Target, a 3-oxoacyl-ACP reductase from Verrucomicrobiota (possibly just one domain): MRFENQVAIVTGAGRGIGHAIAVRLAREGARVACVSRTEKNAEKTADEINAARAGAAKAYVVDVSNHTDVQRIGEQILSDFGRVNILVNNAGVTRAKLRMRLSPGEWGGGG

Starting nanobody: QVQLVESGGGLVQPGRSLRLSCAASGYTESLFYMAWYRQAPGKQRELVASIFIGEFIYYADSVKGRFTISRDNGKNTVYLQMNSLKPEDTAVYYCNVGAKQYWGQGTQVTVSS

The predicted pose of the binder on its target:
């Protein structure tokens, strides 16, 4: 698989382009940390991924008003996944060695 | 071996600006947590600003509206833009990455007439 043994953090993973990227990365072998300010959205995406590939994703909710919570979530992601290879945020994929583009048809099941 | 190099410190007058940068070398994985701390003489090291995954940003109350943290993921570099500097901002500023995993050597910022 293209991303076998890789770990991605995806923000905004509950909808839109972030959701499509999270699902695509997981389909291609990655384990995915689905990060959102909204528990429901992150969990929905993780559940969708895990239904197809058990243990491939986990959801994390970040309270940005509390720096201790941000630190705790970062430590928790490292503990759960061991590493981070790919970062995906609102500005796109941010990884030293990999780039990824999405076509419009790869948006997840919104609709 | 991982090294963090801070730069941009110096002596400036109150009300002026400085831009700190921290470049990570020898680090081969993505840096998802980056922060700036500072330590004034005789005081404990305190968190100034942090940026998680390039999106979730925190500032200490004492610097909100004056300081801006940002990152360049292509260069594994984090920045701290410090505007409207005050004498109480005088400290050694330390870069922290990887959820407290790695620390820089520090860069001195002195705000004085």
């Amino acid at each position: 698989m293209r991303f076998e043994n890789q770990v991605a953090i995806v923000t905004g993973a509950g909808r839109g382009i972030g959701h499509a990227i999270a699902v695509r990365l997981a389909r291609e072998g990655a384990r995915v940390a689905c990060v959102s300010r909204t528990e429901k959205n992150a969990e929905k995406t993780a559940d969708e991924i895990n239904a197809a590939r058990a243990g491939a994703a986990k959801a994390y909710v970040v309270d940005v008003s509390n720096h201790t919570d941000v630190q705790r979530i970062g430590e928790q992601i490292l503990s759960d996944f061991g590493r981070v290879n790919i970062l995906v945020n609102n500005a796109g994929v941010t990884r030293a060695k990999l780039r990824m583009r999405l076509s419009p048809g790869e948006w997840g099941g919104g609709g | 071996q991982v090294q963090l190099v801070e730069s941009g410190g110096g002596l400036v007058q109150p009300g002026r600006s400085l831009r700190l940068s921290c470049a990570a070398s020898g680090y081969t994985e993505s840096l998802f947590y980056m922060a700036w701390y500072r330590q004034a003489p005789g005081k404990q090291r305190e968190l100034v600003a942090s940026i998680f995954i390039g999106e979730f940003i925190y500032y200490a109350d004492s610097v909100k509206g004056r300081f801006t943290i940002s990152r360049d993921n292509g260069k594994n570099t984090v920045y701290l833009q410090m505007n409207s500097l005050k004498p109480e901002d005088t400290a050694v500023y330390y870069c922290n990455v990887g959820a407290k995993q790695y620390w820089g050597q520090g860069t001195q910022v002195t705000v004085s007439s």

The site combines a helical face of the target (H67, V70, Q71, G74, L78) with hydrophobic strand residues (I9, T11, V62, L87) and loops around V84 and N90. Numbering is sequential along each chain, with no antibody scheme. All structures and binding effects here are computed by modelling the interface, not measured. The starting nanobody is the first reference, and mutations carry forward only when a mutant replaces it.

Mutant 1 is S to K at position 30 and L to I at 31, in CDR1. Binder S30 hydrogen-bonds to the backbone of target V84 and N85 and rests on L87, which binder L31 grazes. When you put these in, predicted affinity falls sharply. The model cannot place the mutant reliably, but lysine's charge may suit that greasy patch poorly.

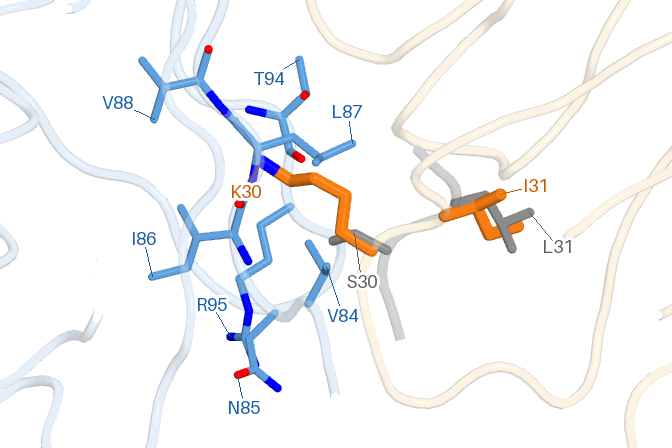
S to K at 30 and L to I at 31, overlaid on the reference pose near target V84, N85 and L87, with old side chains gray, new ones orange and target residues blue. Throughout, dashed lines are the polar contacts of just the one model drawn; the description keeps to bonds found in a majority of the models.

Mutant 2 is F to E at position 52 and A to G at 99. Binder F52 lies against target V70, while A99 brushes target E75. The predicted result: binding deteriorates badly. No trustworthy pose emerges. Burying a carboxylate against valine would be costly, though the glycine could contribute too.

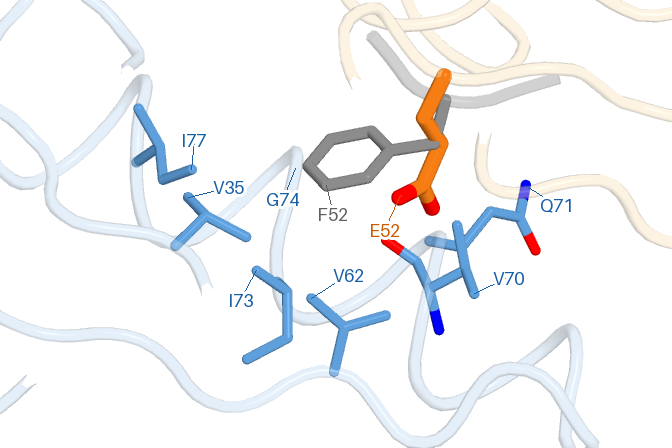
F to E at 52, overlaid on the reference pose near target V62 and V70.

Mutant 3 is F to I at position 52 and G to L at 54, changing the ring on target V70 and a glycine just reaching target N89. Introduce these and you get a predicted decline in binding. The pose is uncertain, but since isoleucine is also hydrophobic, shape may matter at 52.

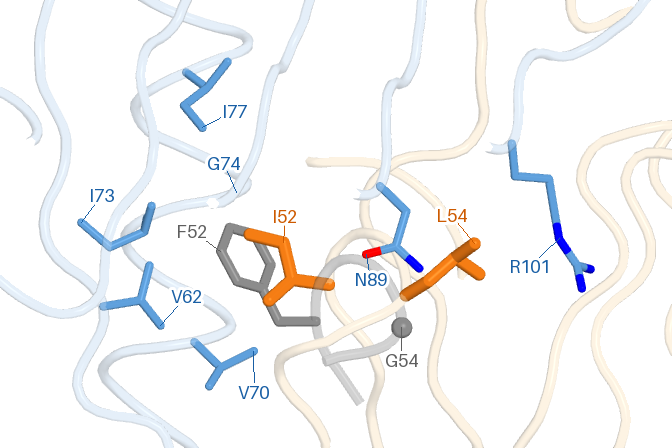
F to I at 52 and G to L at 54, with target V62, V70 and N89.

Mutant 4 is E to Y at position 29, I to L at 53 and E to R at 55. Binder E29 skims target R83 and V84. I53 sits on target I9, T11 and V35, with a backbone hydrogen bond to N89, and E55 hydrogen-bonds to target T11 and N90. Applied to the reference, the trio favors binding in the prediction, and becomes the new reference.

Y29 still only skims, L53 keeps target I9 and T11, and R55 meets target A91. The binder shifts, bringing its F52 onto target V64 and its Q101 onto target L78, while several hydrogen bonds disappear. Better hydrophobic seating may outweigh those losses, but no single mutation can take the credit.

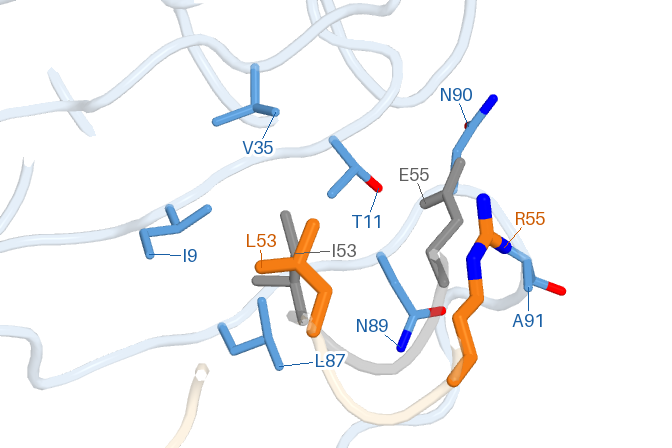
I to L at 53 and E to R at 55, with target I9, T11, N90 and A91.

Mutant 5 is L to F at position 31, F to I at 52 and G to P at 98. Binder F52 now covers target V62, V64 and V70, while L31 and G98 graze target L87 and L78 respectively. If these go ahead, the reference is predicted to be much the better binder. With no dependable pose, I suspect the lost ring or a proline-strained CDR3.

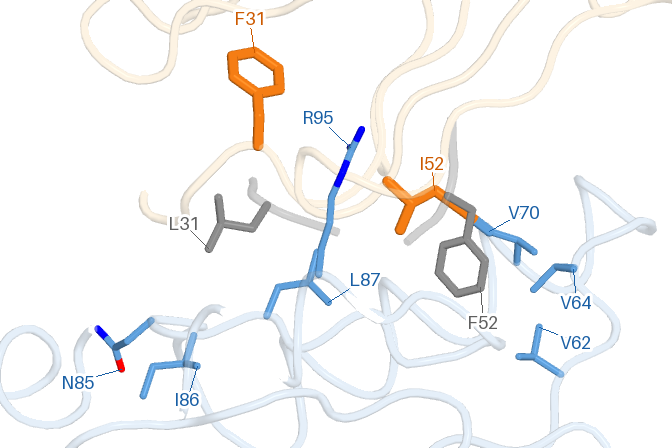
L to F at 31 and F to I at 52, with target V62, V64, V70 and L87.

Mutant 6 is Y to F at position 58 and A to P at 99. Binder Y58 leans on target H67, and A99 on target G74 and E75. When you make both, predicted affinity falls. In a shifted pose, P99 contacts target E75 and L78, but F58 hardly reaches H67, and the recent gains at target V64 and from binder Q101 vanish. Losing the hydroxyl or stiffening CDR3 could be responsible.

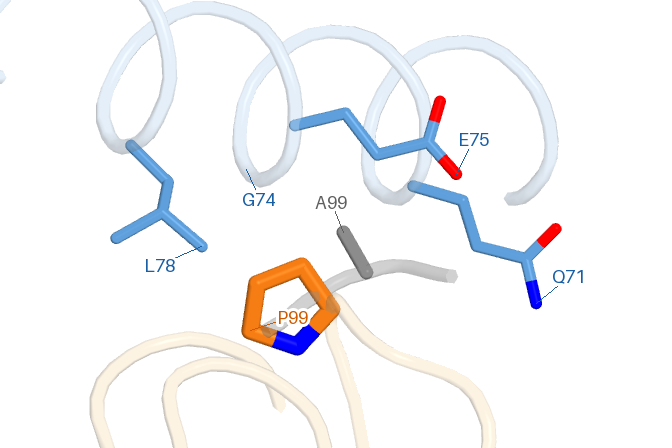
A to P at 99, with target G74, E75 and L78.

Mutant 7 is S to L at position 30 and Y to W at 102. Neither old residue has a steady target contact in the reference. The predicted result: binding improves, and this becomes the reference.

L30 restores the backbone hydrogen bond to target V84 and nestles against V84 and L87, while W102 only brushes target L78. As the pose shifts, binder Y29 gains target N85 and F32 gains target I77, though F52 lets go of V64. Leucine covering a hydrophobic patch is the likeliest explanation, but it is not tested alone.

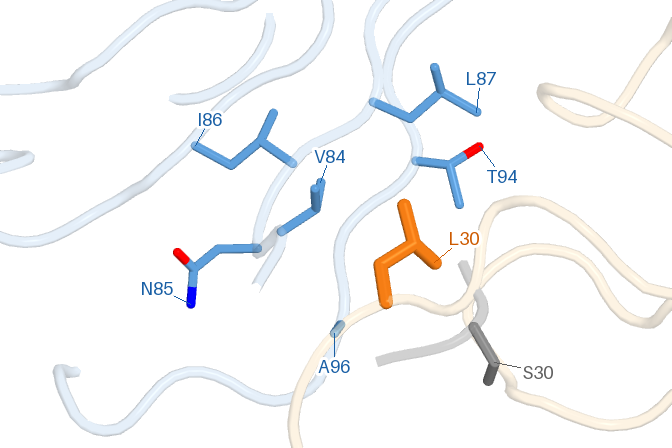
S to L at 30, with the old binder overlaid on the new pose near target V84 and L87.

Mutant 8 is L to F at position 30 and G to V at 98, changing the leucine on target V84 and L87 and a glycine grazing target L78. Introduce these and you get no real shift in predicted binding, so the reference stays. F30 keeps the same contacts and hydrogen bond, and V98 meets target E75. Position 30 seems to accept either large hydrophobe.

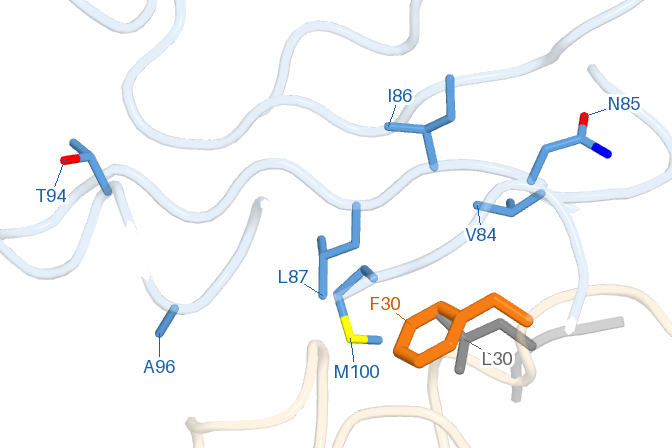
L to F at 30, with target V84, I86 and L87.

Mutant 9 is Y to W at position 29, R to L at 55 and F to T at 56. Binder Y29 rests on target R83 and N85, R55 on target N89, and F56 on target V64. Applied together, they strongly disfavor predicted binding. The pose is unresolved. Leucine may suit a polar neighbor badly, and threonine offers valine less cover.

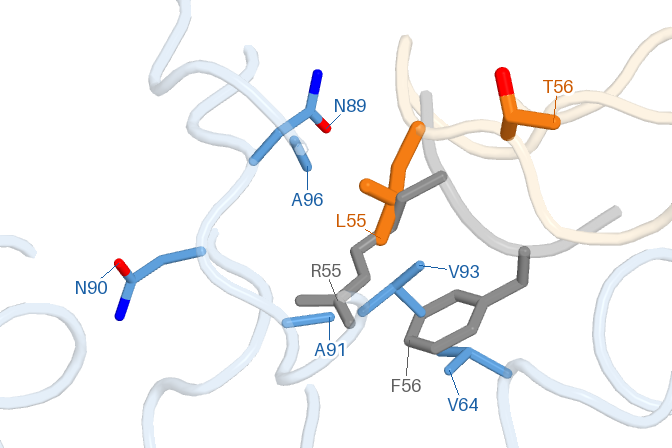
R to L at 55 and F to T at 56, with target V64, N89 and N90.

Mutant 10 is Y to R at position 27, F to H at 52 and K to E at 100. Binder F52 sits on target V62 and V70. Y27 lightly touches target L78 and R83, and K100 target Q71 and E75. If these go ahead, the reference should bind far better, by prediction. No pose is convincing, but a polar ring among valines and like charges near target R83 and E75 are all plausible liabilities.

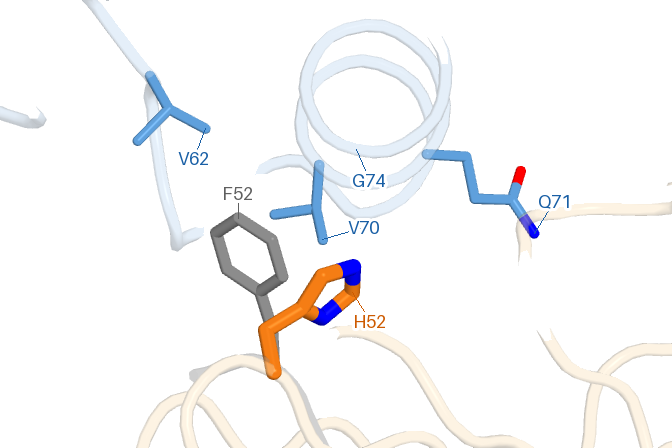
F to H at 52, overlaid on the reference pose near target V62 and V70.

Mutant 11 is T to Q at position 28, L to I at 53 and G to E at 54. Binder T28 skims target A96 and K97, L53 contacts target I9 and L87, and G54 grazes that L87. When you put these in, predicted affinity drops steeply.

Q28 has no stable partner, yet I53 adds target T11 and V35, and E54 lies on target L87 and hydrogen-bonds to N89. These added contacts don't explain the loss, though putting a charge against leucine might.

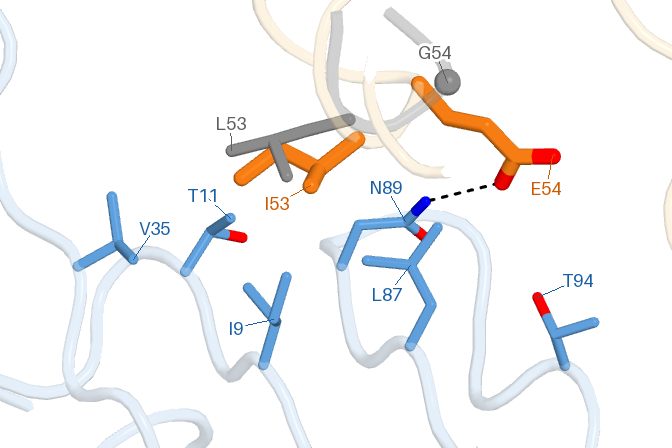
L to I at 53 and G to E at 54, with target I9, L87 and N89.

Mutant 12 is F to Y at position 32 and Y to R at 33. Binder F32 nests among target I9, G74, I77, L78 and V84, while Y33 lies on target V70 and Q71 and hydrogen-bonds to the latter. The predicted result: binding deteriorates severely. The model finds no reliable placement, perhaps because a hydroxyl enters an oily pocket or a charge replaces a flat ring.

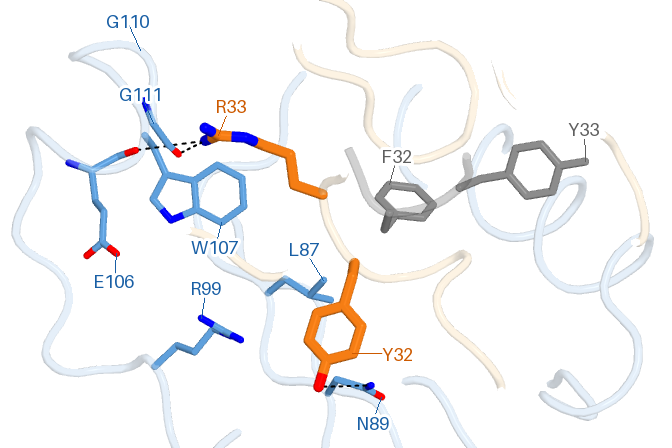
F to Y at 32 and Y to R at 33, with target L87, N89 and W107.

Mutant 13 is T to W at position 28, L to K at 30 and F to I at 52. The old residues respectively brush target A96 and K97, hold V84 and L87, and cover V62 and V70. Introduce all three and you get a large predicted decline. The pose is doubtful, and two hydrophobic contacts are probably compromised at once.

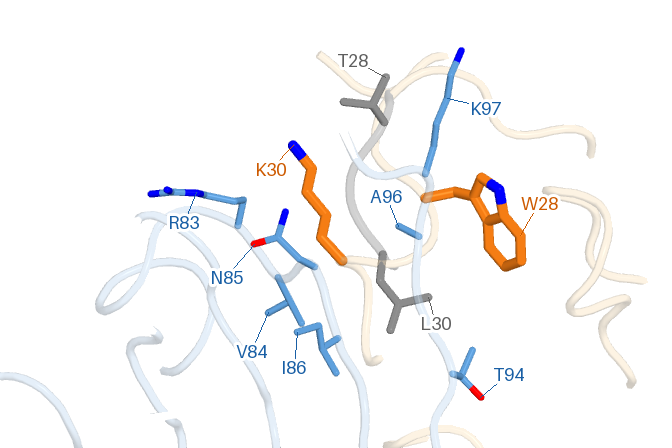
T to W at 28 and L to K at 30, overlaid on the reference pose near target V84, A96 and K97.

Mutant 14 is F to V at position 52, F to Y at 56 and Y to D at 58. These CDR2 rings contact target V62 and V70, V64, and H67 respectively. Applied to the reference, the set heavily disfavors predicted binding. No firm pose results, plausibly because much of the aromatic surface is gone.

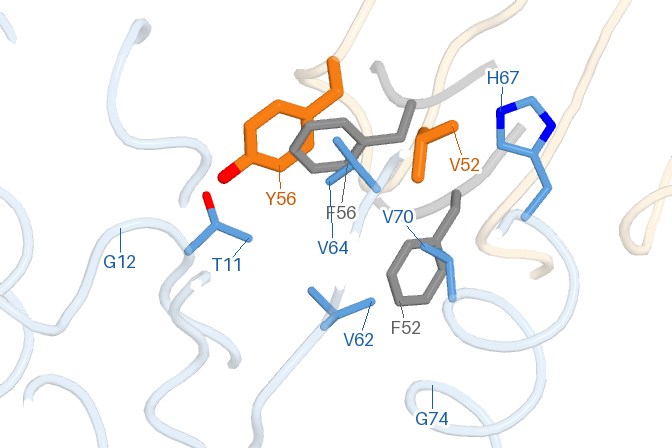
F to V at 52 and F to Y at 56, with target V62, V64 and V70.

Mutant 15 is F to V at position 52 and Q to M at 101. Binder F52 covers target V62 and V70, whereas Q101 hardly reaches target L78. If these go ahead, the reference is predicted to win by a wide margin. Placement is unreliable, but with 101 so peripheral, the shortened side chain at 52 is the stronger suspect.

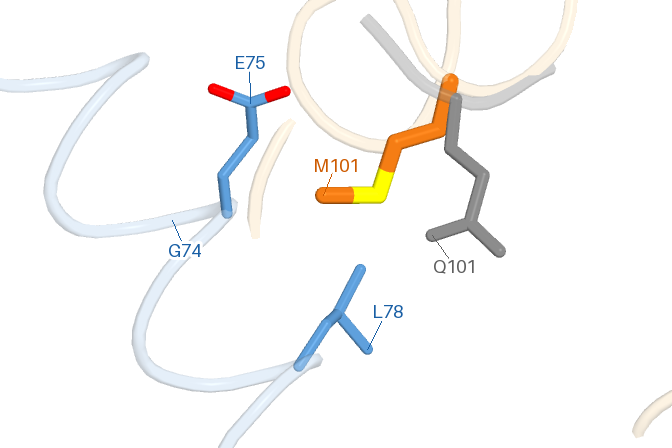
Q to M at 101, overlaid on the reference pose near target E75 and L78.

Mutant 16 is Y to M at position 27, Y to K at 33 and F to Y at 52. Binder Y27 skims target L78 and R83, Y33 holds target V70 and Q71, and F52 covers target V62 and V70. When you make these, predicted affinity plunges. There is no credible pose to inspect, but both residues facing target V70 become more polar, which may be the trouble.

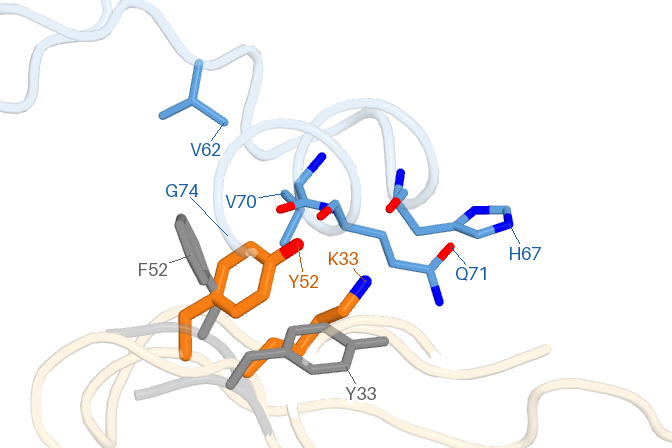
Y to K at 33 and F to Y at 52, overlaid on the reference pose near target V70 and Q71.

Mutant 17 is Y to F at position 29 and F to W at 52, changing the rings on target R83 and N85 and on target V62 and V70. The predicted result: binding deteriorates greatly. W52 keeps both valines and adds target V64, but the pose moves. F29 is left grazing target V84, and binder F32 loses target I77. The larger ring may lever CDR1 away, or the hydroxyl at 29 may be missed.

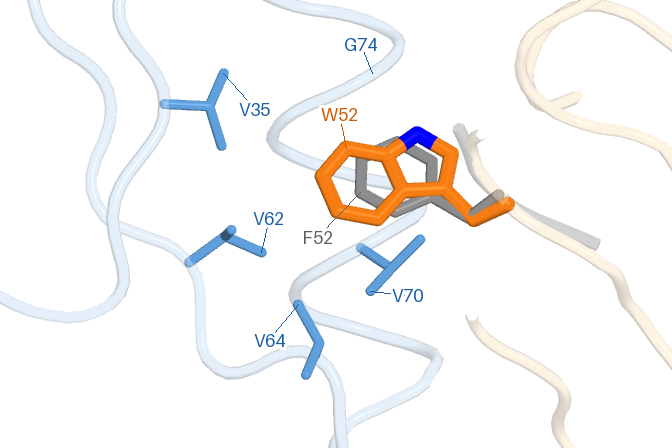
F to W at 52, with target V62, V64 and V70.

Mutant 18 is T to I at position 28 and F to P at 56. Binder T28 brushes target A96 and K97, and F56 rests on target V64. Introduce these and you get a steep predicted decline. The pose is undetermined, though proline removes a ring and could distort CDR2.

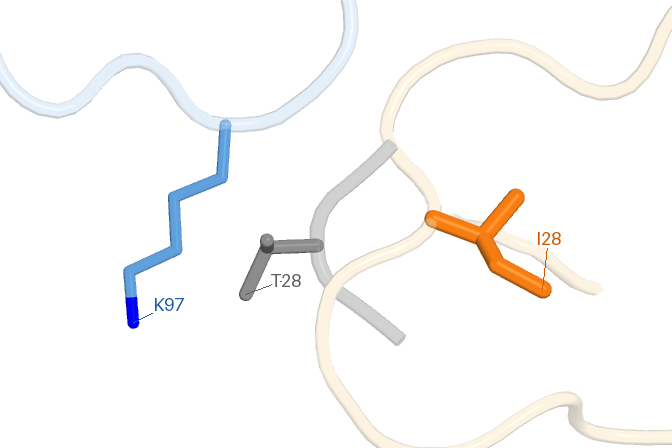
T to I at 28, overlaid on the reference pose near target K97.

Mutant 19 is Y to T at position 27 and G to Y at 54. Binder Y27 has slight contact with target L78 and R83, as G54 does with target L87. Applied to the reference, the pair favors predicted binding and is kept.

T27 makes no lasting contact, while Y54 settles against target L87 and T94. Binder L30 adds target N85 and I86, and F52 regains target V64. A ring probably covers surface that glycine leaves bare, although removing bulk at 27 could also help.

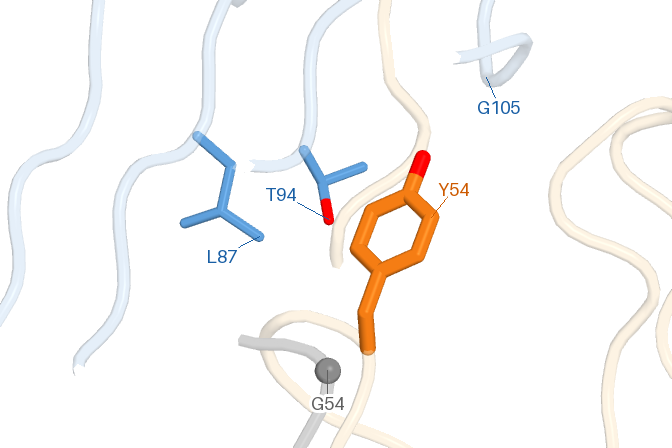
G to Y at 54, with target L87 and T94.

Mutant 19 is the best overall, carrying T27, Y29, L30, L53, Y54, R55 and W102. It is predicted to bind far better than the start, with moderate confidence in the modelled interface.

Final sequence: QVQLVESGGGLVQPGRSLRLSCAASGTTYLLFYMAWYRQAPGKQRELVASIFLYRFIYYADSVKGRFTISRDNGKNTVYLQMNSLKPEDTAVYYCNVGAKQWWGQGTQVTVSS

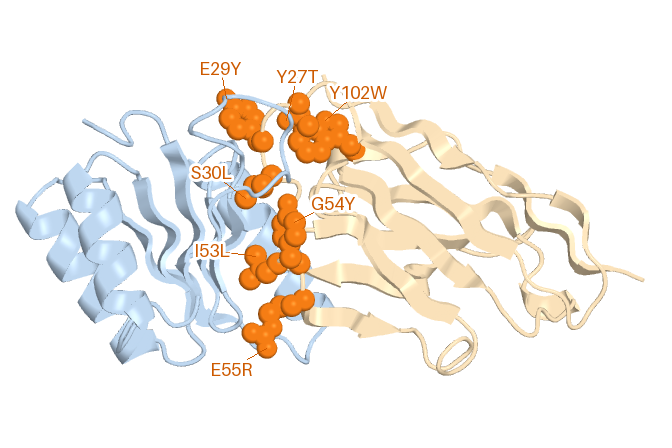
The final complex, target pale blue and binder pale orange, with side chains that differ from the start as orange spheres.

So what does this target want? The predictions favor broad hydrophobic cover with a few polar contacts at the edges, bearing in mind that no mutation is tested alone. On the helical face, keep binder F32 in the pocket formed by target I9, I77, L78 and V84, and binder Y33 on target V70 and Q71. Keep F52 over target V62, V64 and V70, since every mutant replacing it fares worse, whether the substitute is smaller, larger or more polar. Binder F56 and Y58 extend that cover to target V64 and H67.

Around target L87, the predictions favor leucine or phenylalanine at binder position 30, with its backbone bonded to target V84, plus leucine at 53 and tyrosine at 54. Toward the polar rim, they favor binder Y29 against target R83 and N85, and R55, which ends up hydrogen-bonded to target N90. They argue against charges at binder positions 30, 33, 52 and 54, and against proline at 56, 98 or 99. Extra local contacts are not enough in themselves, especially when they come with a looser fit elsewhere.